Antibody substitutions against L-rhamnose mutarotase

A tryptophan set in a helix, offering both a broad ring and a hydrogen-bond donor, is the most distinctive residue of this site on bacterial L-rhamnose mutarotase. The binder is an antibody Fv. All structures and binding effects here are computed, not measured.

Target: MKRYCLALDLHDNPELVAQYEHWHKPENFRPEIKQSILEAGITNMEIYRFGTRLFMIMDTDDNFSFERKAAMDAANPQVQDWENFVWQFQKPVPGAKAGEKWTLMDNIFKL

Starting antibody: VH: QVQLVQSGAEVKKPGASVKVSCKAFGYTFTDYFIHWVRQAPGQGLEWVGWINAGVGKTNYAQKFQGRVTMTRDTSISTAYMELSRLRSDDTAVYYCARQKKGEPGGYIWGQGTMVTVSS VL: DIQMTQSPSSVSASVGDRVTIACRASESIIENLNWYQQRPGKAPQLLIYATKLRASGVPSRFSGSGSGTDFTLTINSLQPEDFATYYCQQTLRSPYTFGGGTKLEIK

The predicted pose of the binder on its target:
């Protein structure tokens, strides 16, 4: 069991923020995207918002890797369509690399 | 400055193929999708499809399945749309477009490429 | 594919008039609808996104409304530069299909 934490921003427009949240409600989330997440070895995923900052927690099995997920996503047209769709709401956090969406955070403390 | 520059006008006979190019300037080409839209003379806009310039995955409108192929060459930051088995009703201006960075809902459009199909 | 139906196909109006253009989706798109303006010989320009949000620099006389399958673009107090063709587009999922367009002509 591995845990990863990632950051991303939303555009500062309350109606776009509300639409982003709408499409992440369980009843509105695309089943094909849920399936792709589970197939990549992600066993739990939660997204929190504070202002325009998003924080994602991912728990994964031992088969997960970011490289493997990236390859699976690249080959999946439904994932590519979802990425194109959500891009209208999202922007990279300050300091993100070119083309990067979700930025992996450093774990700086564990009790 | 972000810009999309398309290839010049083409005249083709029915049954031929056409390949329109769309060269990108001023941004990292592989970070964005390129969308293709056409407009027949005096008619409305028609979405043809998109290509993810980074990974090369495509998605086409049902009407064009089996006749359209979208590709790209990342070494020269260029996207292509090829339409085969042309007929007179494929006569149109073909546009490429990219989403604007940091501006939700906006697109940057190429200048358009006129394709005329006549016997 | 999601089909988009626009009405009317054309409308004649005078400067100062109020014009309303309708767009209908073949299935619910919630509020994932854009409106574009296209002047002759030019590429389309975004007016409204997410049903009712004005793009940067778009005058307040343009407004959008609707939800689900039925959507409206309203232009209050037409100006000479507003005589153009208007398109709706669904943005829920690809292919991102357009309506048939509405040509707004000076009376």
């Amino acid at each position: 069991m591995k845990r990863y934490c990632l950051a991303l921003d939303l555009h500062d427009n309350p109606e776009l923020v509300a639409q982003y949240e709408h499409w992440h409600k369980p009843e509105n989330f695309r089943p094909e995207i849920k399936q792709s997440i589970l197939e990549a070895g992600i066993t739990n995923m939660e997204i929190y918002r504070f202002g325009t900052r998003l924080f994602m927690i991912m728990d994964t099995d031992d088969n997960f890797s970011f490289e493997r997920k990236a390859a699976m996503d690249a080959a999946n047209p439904q994932v590519q369509d979802w990425e194109n769709f959500v891009w209208q709401f999202q922007k990279p956090v300050p300091g993100a690399k070119a083309g990067e969406k979700w930025t992996l955070m450093d774990n700086i403390f564990k009790l | 400055q972000v810009q999309l520059v398309q290839s010049g006008a083409e005249v083709k006979k029915p049954g031929a193929s056409v390949k329109v190019s769309c060269k990108a300037f001023g941004y990292t080409f592989t970070d964005y999708f390129i969308h293709w839209v056409r407009q027949a003379p005096g008619q409305g806009l028609e979405w043809v499809g998109w290509i993810n310039a980074g990974v090369g995955k495509t998605n086409y409108a049902q009407k064009f399945q089996g006749r359209v192929t979208m590709t790209r060459d990342t070494s020269i930051s260029t996207a292509y749309m090829e339409l085969s088995r042309l007929r007179s009703d494929d006569t149109a201006v073909y546009y490429c477009a990219r989403q604007k960075k940091g501006e939700p809902g906006g697109y940057i459009w190429g200048q358009g490429t006129m394709v005329t199909v006549s016997s | 594919d999601i089909q988009m139906t626009q009405s009317p196909s054309s409308v004649s109006a005078s400067v100062g008039d109020r014009v309303t253009i309708a767009c209908r989706a073949s299935e619910s798109i919630i509020e994932n609808l854009n409106w574009y303006q296209q002047r002759p010989g030019k590429a389309p320009q975004l007016l409204i996104y997410a049903t009712k949000l004005r793009a940067s620099g778009v005058p307040s006389r343009f407004s959008g409304s609707g939800s689900g399958t039925d959507f409206t673009l309203t232009i209050n107090s037409l100006q000479p530069e507003d005589f153009a063709t208007y398109y709706c587009q669904q943005t829920l999922r690809s292919p991102y299909t357009f309506g048939g367009g509405t040509k707004l002509e000076i009376k």

Numbering runs sequentially along each chain, without an antibody numbering scheme. Antibody residues are marked heavy-chain or light-chain; unmarked residues, such as that tryptophan, W23, belong to the target. Each mutant is built from and compared with the incumbent, the best design so far.

1. Problem: Heavy-chain K57 rests against P77 and Q80, while light-chain K52 has no lasting target contact. What do heavy-chain K57T and light-chain K52S do together? Solution: The pair is expected to help, and this mutant becomes the incumbent. In a shifted pose, threonine hydrogen-bonds to the A74 backbone, heavy-chain W50 hydrogen-bonds to D81, and light-chain L53 reaches Q19. The serine stays unengaged, which points toward the short, polar threonine, although this comparison cannot separate them.

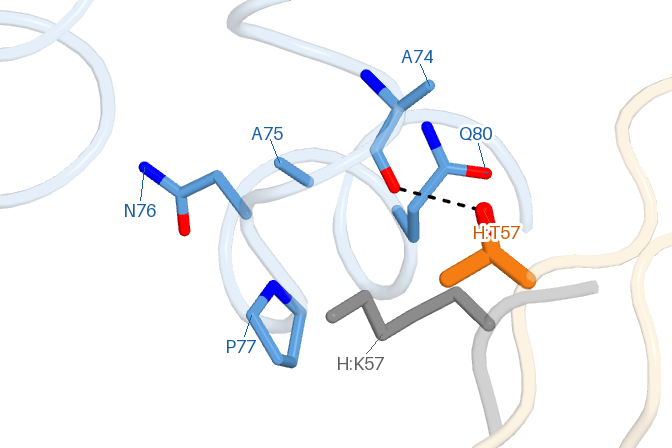
Heavy-chain K57T near A74, P77 and Q80, with the old side chain gray, the new one orange and target residues blue. In every panel, a dashed line is a polar contact in that particular model; a bond that most other predictions lack is treated as absent in the text.

2. Problem: Heavy-chain K101, in CDR-H3, lies against H11. How does K101Y fare? Solution: It is expected to hurt greatly. No reliable pose emerges, so contacts cannot explain the loss.

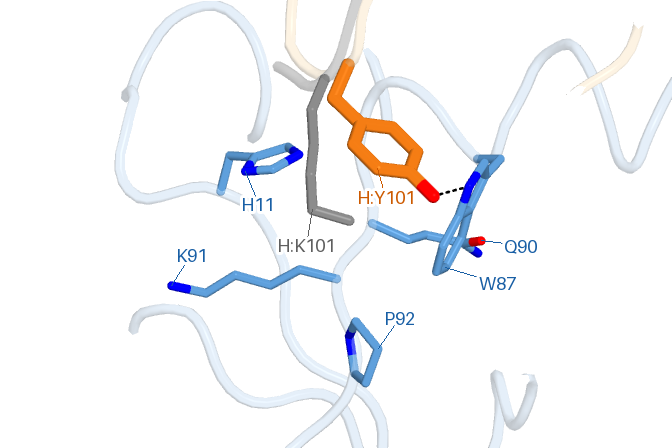
Heavy-chain K101Y with H11, W87 and Q90.

3. Problem: Light-chain R93, in CDR-L3, only grazes D81. What follows from R93N? Solution: This substitution is expected to hurt badly. The mutant cannot be placed with confidence, leaving the cause unclear.

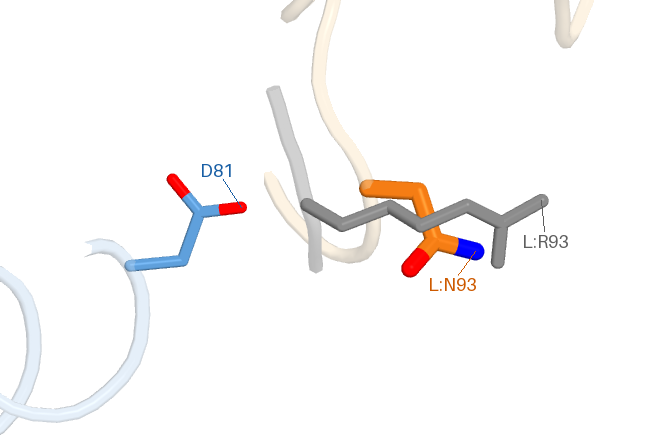
Light-chain R93N near D81, overlaid on the earlier pose.

4. Problem: Heavy-chain F33, in CDR-H1, covers Q80 and N84. What does adding a hydroxyl through F33Y do? Solution: Little change is predicted, and the incumbent stays. Tyrosine hydrogen-bonds to D12 and touches P14 in a different pose, so the tie does not show that the original spot accepts a hydroxyl.

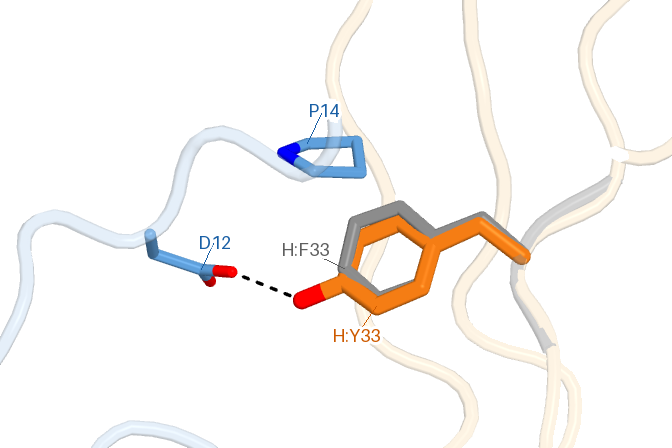
Heavy-chain F33Y near D12 and P14, with the old antibody overlaid on the new pose.

5. Problem: Light-chain Y49, in the framework, hydrogen-bonds to E15, and light-chain L53 touches E15 and Q19. What comes of combining Y49R and L53I? Solution: Together they are expected to hurt severely. Arginine forms a salt bridge with E15, and isoleucine keeps both of leucine's partners. The charge pair may not repay the lost ring, or the earlier branching of isoleucine may fit poorly.

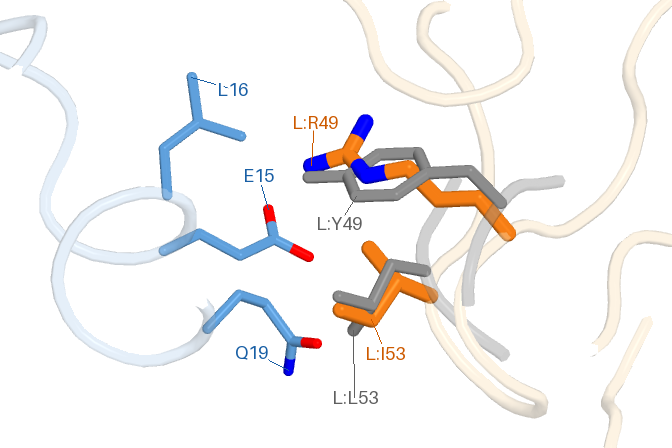
Light-chain Y49R and L53I with E15, L16 and Q19.

6. Problem: Heavy-chain F33Q puts an amide where the ring meets Q80 and N84. What is the effect? Solution: The exchange is expected to hurt greatly. Glutamine hydrogen-bonds to the Q80 backbone and still touches N84, while light-chain E31 loses W23. A flat, rigid ring probably covers this helix better than a flexible polar chain.

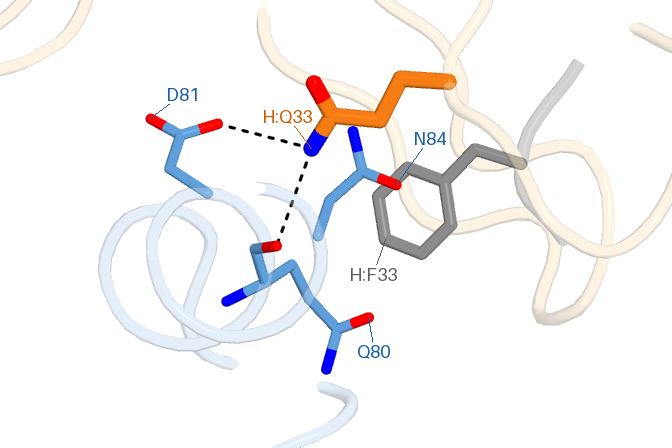
Heavy-chain F33Q beside Q80, D81 and N84.

7. Problem: Heavy-chain D31 hydrogen-bonds to the G99 backbone and, through its own backbone, to W87; heavy-chain H35 brushes N84. What happens with D31A plus H35T? Solution: The pair is expected to be roughly neutral and is not kept. The W87 bond survives, but both side-chain contacts vanish. Elsewhere, packing grows at Q80 and D81 and shrinks at W23, so gains may offset losses.

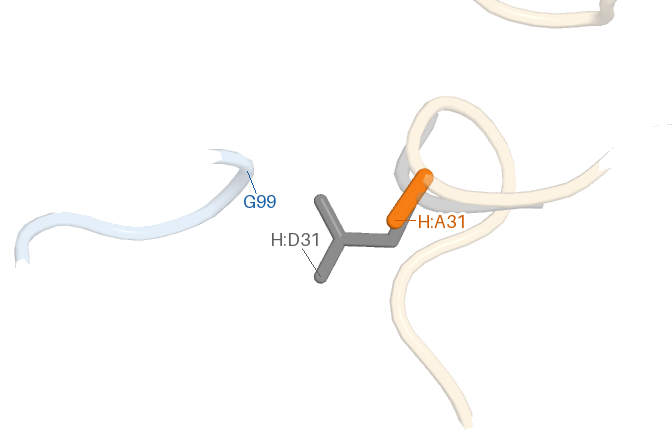
Heavy-chain D31A beside G99.

8. Problem: Heavy-chain W50, in CDR-H2, leans on Q80 and hydrogen-bonds to D81. How does W50R compare? Solution: Arginine is expected to hurt. It forms a salt bridge with D81, touches P77 and bonds to that residue's backbone, but the pose shifts and heavy-chain packing on N84, W87 and Q88 is lost. The indole may hold neighboring loops in register.

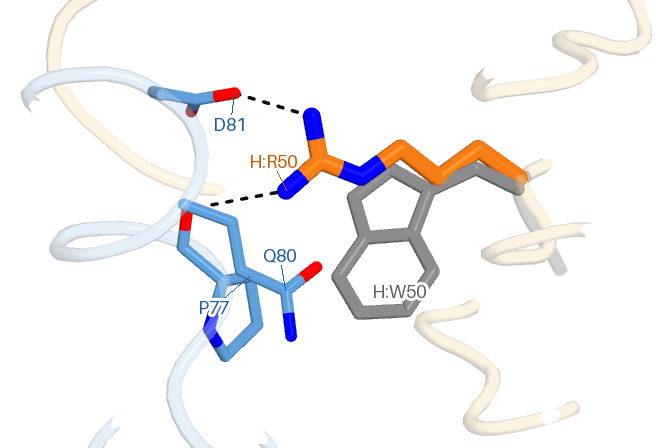
Heavy-chain W50R with P77, Q80 and D81.

9. Problem: The backbone of heavy-chain G105 hydrogen-bonds to Q88, and light-chain A50 skims Q19. What results from enlarging both, with G105Q and A50Y? Solution: The combination is expected to hurt. Tyrosine contacts L16, Q19, Q88 and F89, but glutamine finds no steady partner, the Q88 backbone bond disappears, and heavy-chain P104 loses F89. The added bulk may displace CDR-H3, though neither substitution can be blamed alone.

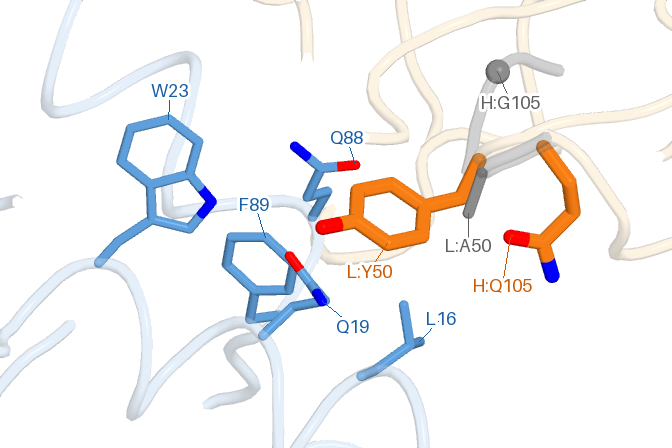
Light-chain A50Y and heavy-chain G105Q with L16, Q19, Q88 and F89.

10. Problem: Heavy-chain N52 hydrogen-bonds to Q80. Does N52D, similar in shape but charged, matter? Solution: It is expected to hurt sharply. No dependable pose is available; one possibility is that Q80 needs the hydrogen-bond donor that aspartate lacks.

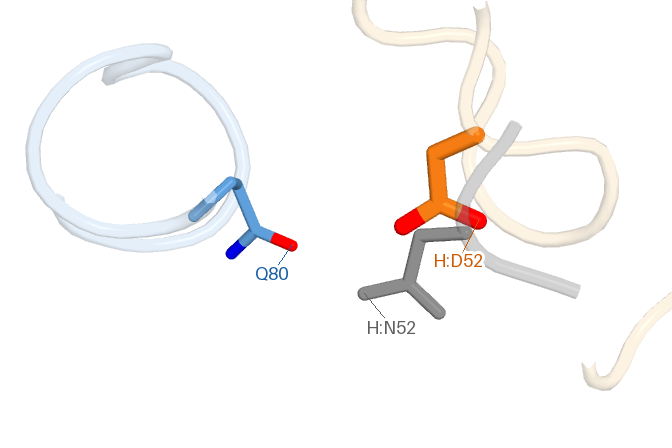
Heavy-chain N52D beside Q80.

11. Problem: Heavy-chain F33 sits on Q80 and N84, and heavy-chain P104 on L16, Q88 and F89. What do F33N and P104T yield? Solution: They are expected to hurt greatly, and the pose is uncertain. Ring loss would fit the heavy-chain F33Q result, but removing proline could also loosen CDR-H3.

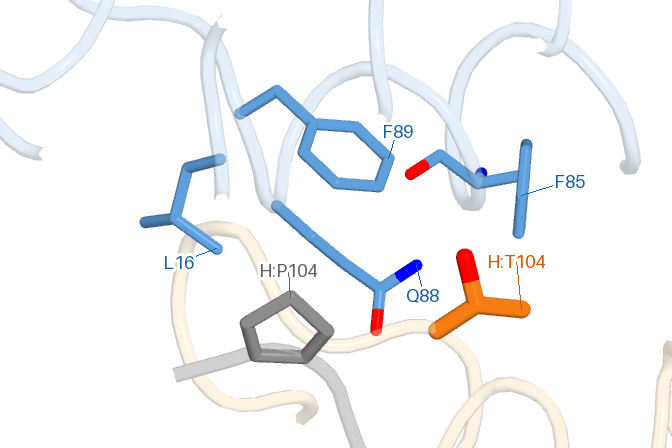
Heavy-chain P104T near L16, Q88 and F89, overlaid on the earlier pose.

12. Problem: Light-chain I30, in CDR-L1, touches W23. What does I30F bring? Solution: Phenylalanine is expected to help and joins the incumbent. It spans Q19, H22 and W23, while heavy-chain T57 settles against P77 and Q80. Broader coverage of this aromatic patch apparently outweighs some lost heavy-chain packing on W87 and Q88.

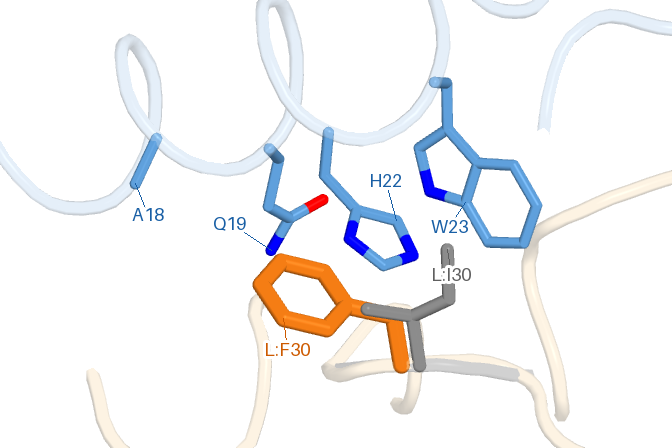
Light-chain I30F with Q19, H22 and W23.

13. Problem: Heavy-chain K101 now lies along W87. How does K101Y fare in this background? Solution: Again it is expected to hurt badly. Tyrosine meets H11 instead, heavy-chain G102 loses its backbone bond to H11, and two light-chain neighbors, F30 and E31, let go of Q19. The loop probably needs lysine's slender shape or its charge.

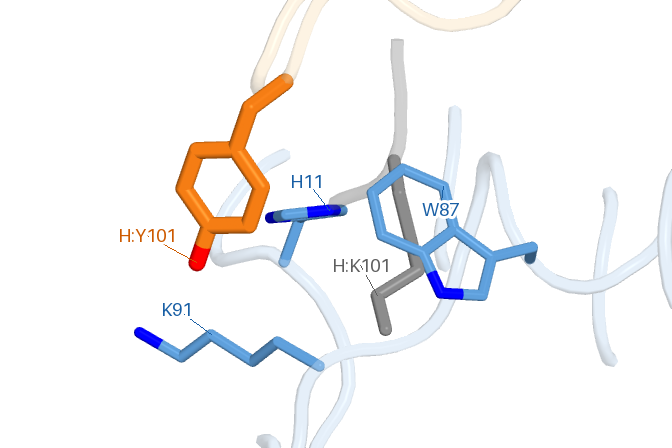
Heavy-chain K101Y with H11, W87 and K91.

14. Problem: Heavy-chain T58, in CDR-H2, scarcely reaches P77. What about T58Y? Solution: The larger residue is expected to hurt a great deal. Without a trustworthy pose, the reason remains open.

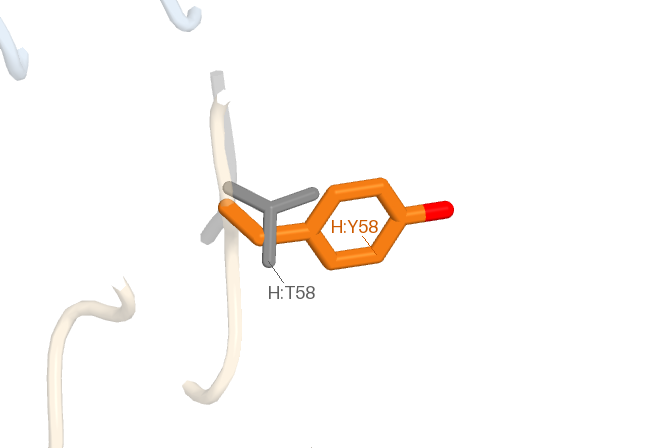
Heavy-chain T58Y, with no target residue close enough to draw.

15. Problem: Light-chain R93 now sits near R30, another positive charge. What does reversing its charge with R93E do? Solution: The reversal is expected to hurt severely. In a different pose, glutamate contacts H11 and D12 and pairs with K91 rather than R30. Since asparagine also fares poorly, arginine may support the loop's shape or the original orientation.

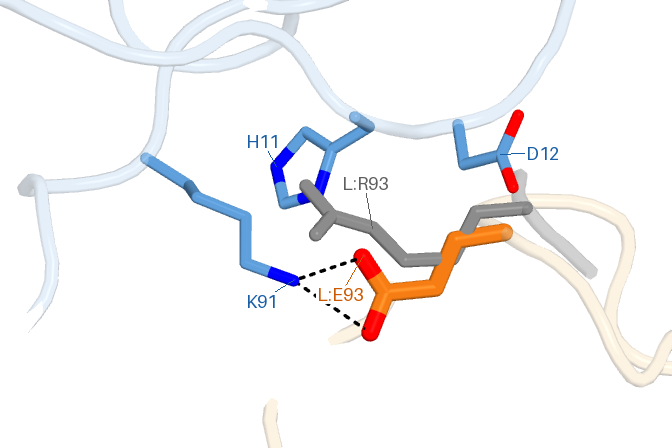
Light-chain R93E near H11, D12 and K91, with the old antibody overlaid on the new pose.

16. Problem: Heavy-chain K100, in CDR-H3, has no stable target partner. What is the effect of K100D? Solution: It is expected to help, giving a new incumbent. Aspartate merely brushes Q88, but heavy-chain Y32 and Q99 gain packing on W87, and the latter bonds to the N84 backbone, although a backbone bond to H11 is lost. The benefit seems indirect, perhaps through loop shape or charge balance.

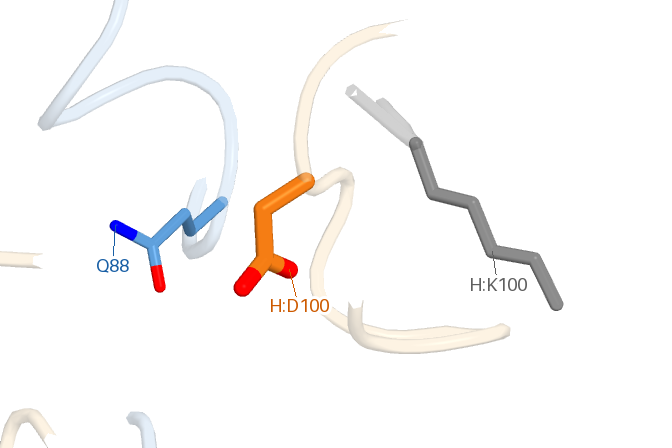
Heavy-chain K100D beside Q88.

17. Problem: Light-chain S52 lightly touches E15. What does restoring lysine with S52K do? Solution: It is expected to make little difference, so serine stays. Lysine forms a salt bridge with E15, perhaps offset by the cost of shedding water. The tie suggests that heavy-chain K57T drives the first mutant's gain, though the background has changed.

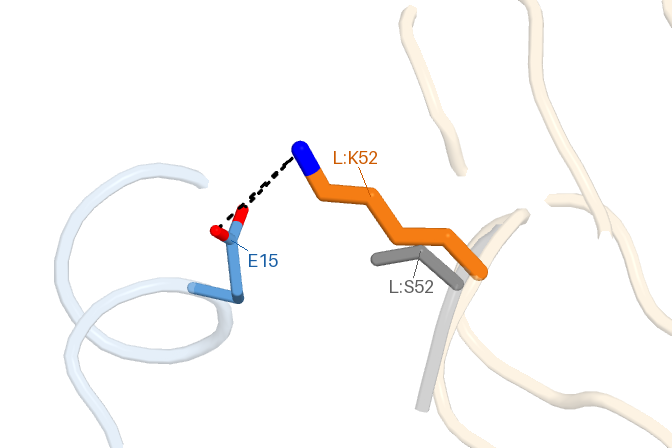
Light-chain S52K beside E15.

The best design is mutant 16, carrying heavy-chain K57T and K100D with light-chain I30F and K52S. It is predicted to bind far better than the start, with a confidently modelled interface.

Final antibody: VH: QVQLVQSGAEVKKPGASVKVSCKAFGYTFTDYFIHWVRQAPGQGLEWVGWINAGVGTTNYAQKFQGRVTMTRDTSISTAYMELSRLRSDDTAVYYCARQDKGEPGGYIWGQGTMVTVSS VL: DIQMTQSPSSVSASVGDRVTIACRASESIFENLNWYQQRPGKAPQLLIYATSLRASGVPSRFSGSGSGTDFTLTINSLQPEDFATYYCQQTLRSPYTFGGGTKLEIK

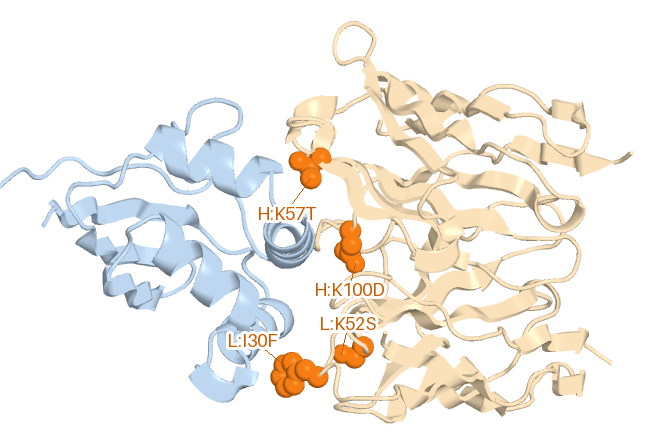
The final complex, with the target pale blue, the antibody pale orange and side chains that differ from the start as orange spheres.

Along the target stretch from A74 to N84, the predictions favor aromatic rings at heavy-chain 33 and 50, a neutral amide at heavy-chain 52 and a short hydrogen-bonding side chain at heavy-chain 57. Light-chain S94 and Y96 add hydrogen bonds to D81, though neither is varied here. Around H22 and W23, the predictions favor phenylalanine at light-chain 30, with light-chain N32 and L92 also in contact. Near W87, they favor aspartate at heavy-chain 100 beside lysine at heavy-chain 101.

The predictions argue against trading interface rings for flexible polar chains, putting tyrosine at heavy-chain 58 or 101, and replacing light-chain R93 merely because it makes little contact. A new salt bridge is not enough either: no mutant that adds one to E15, D81 or K91 is expected to help.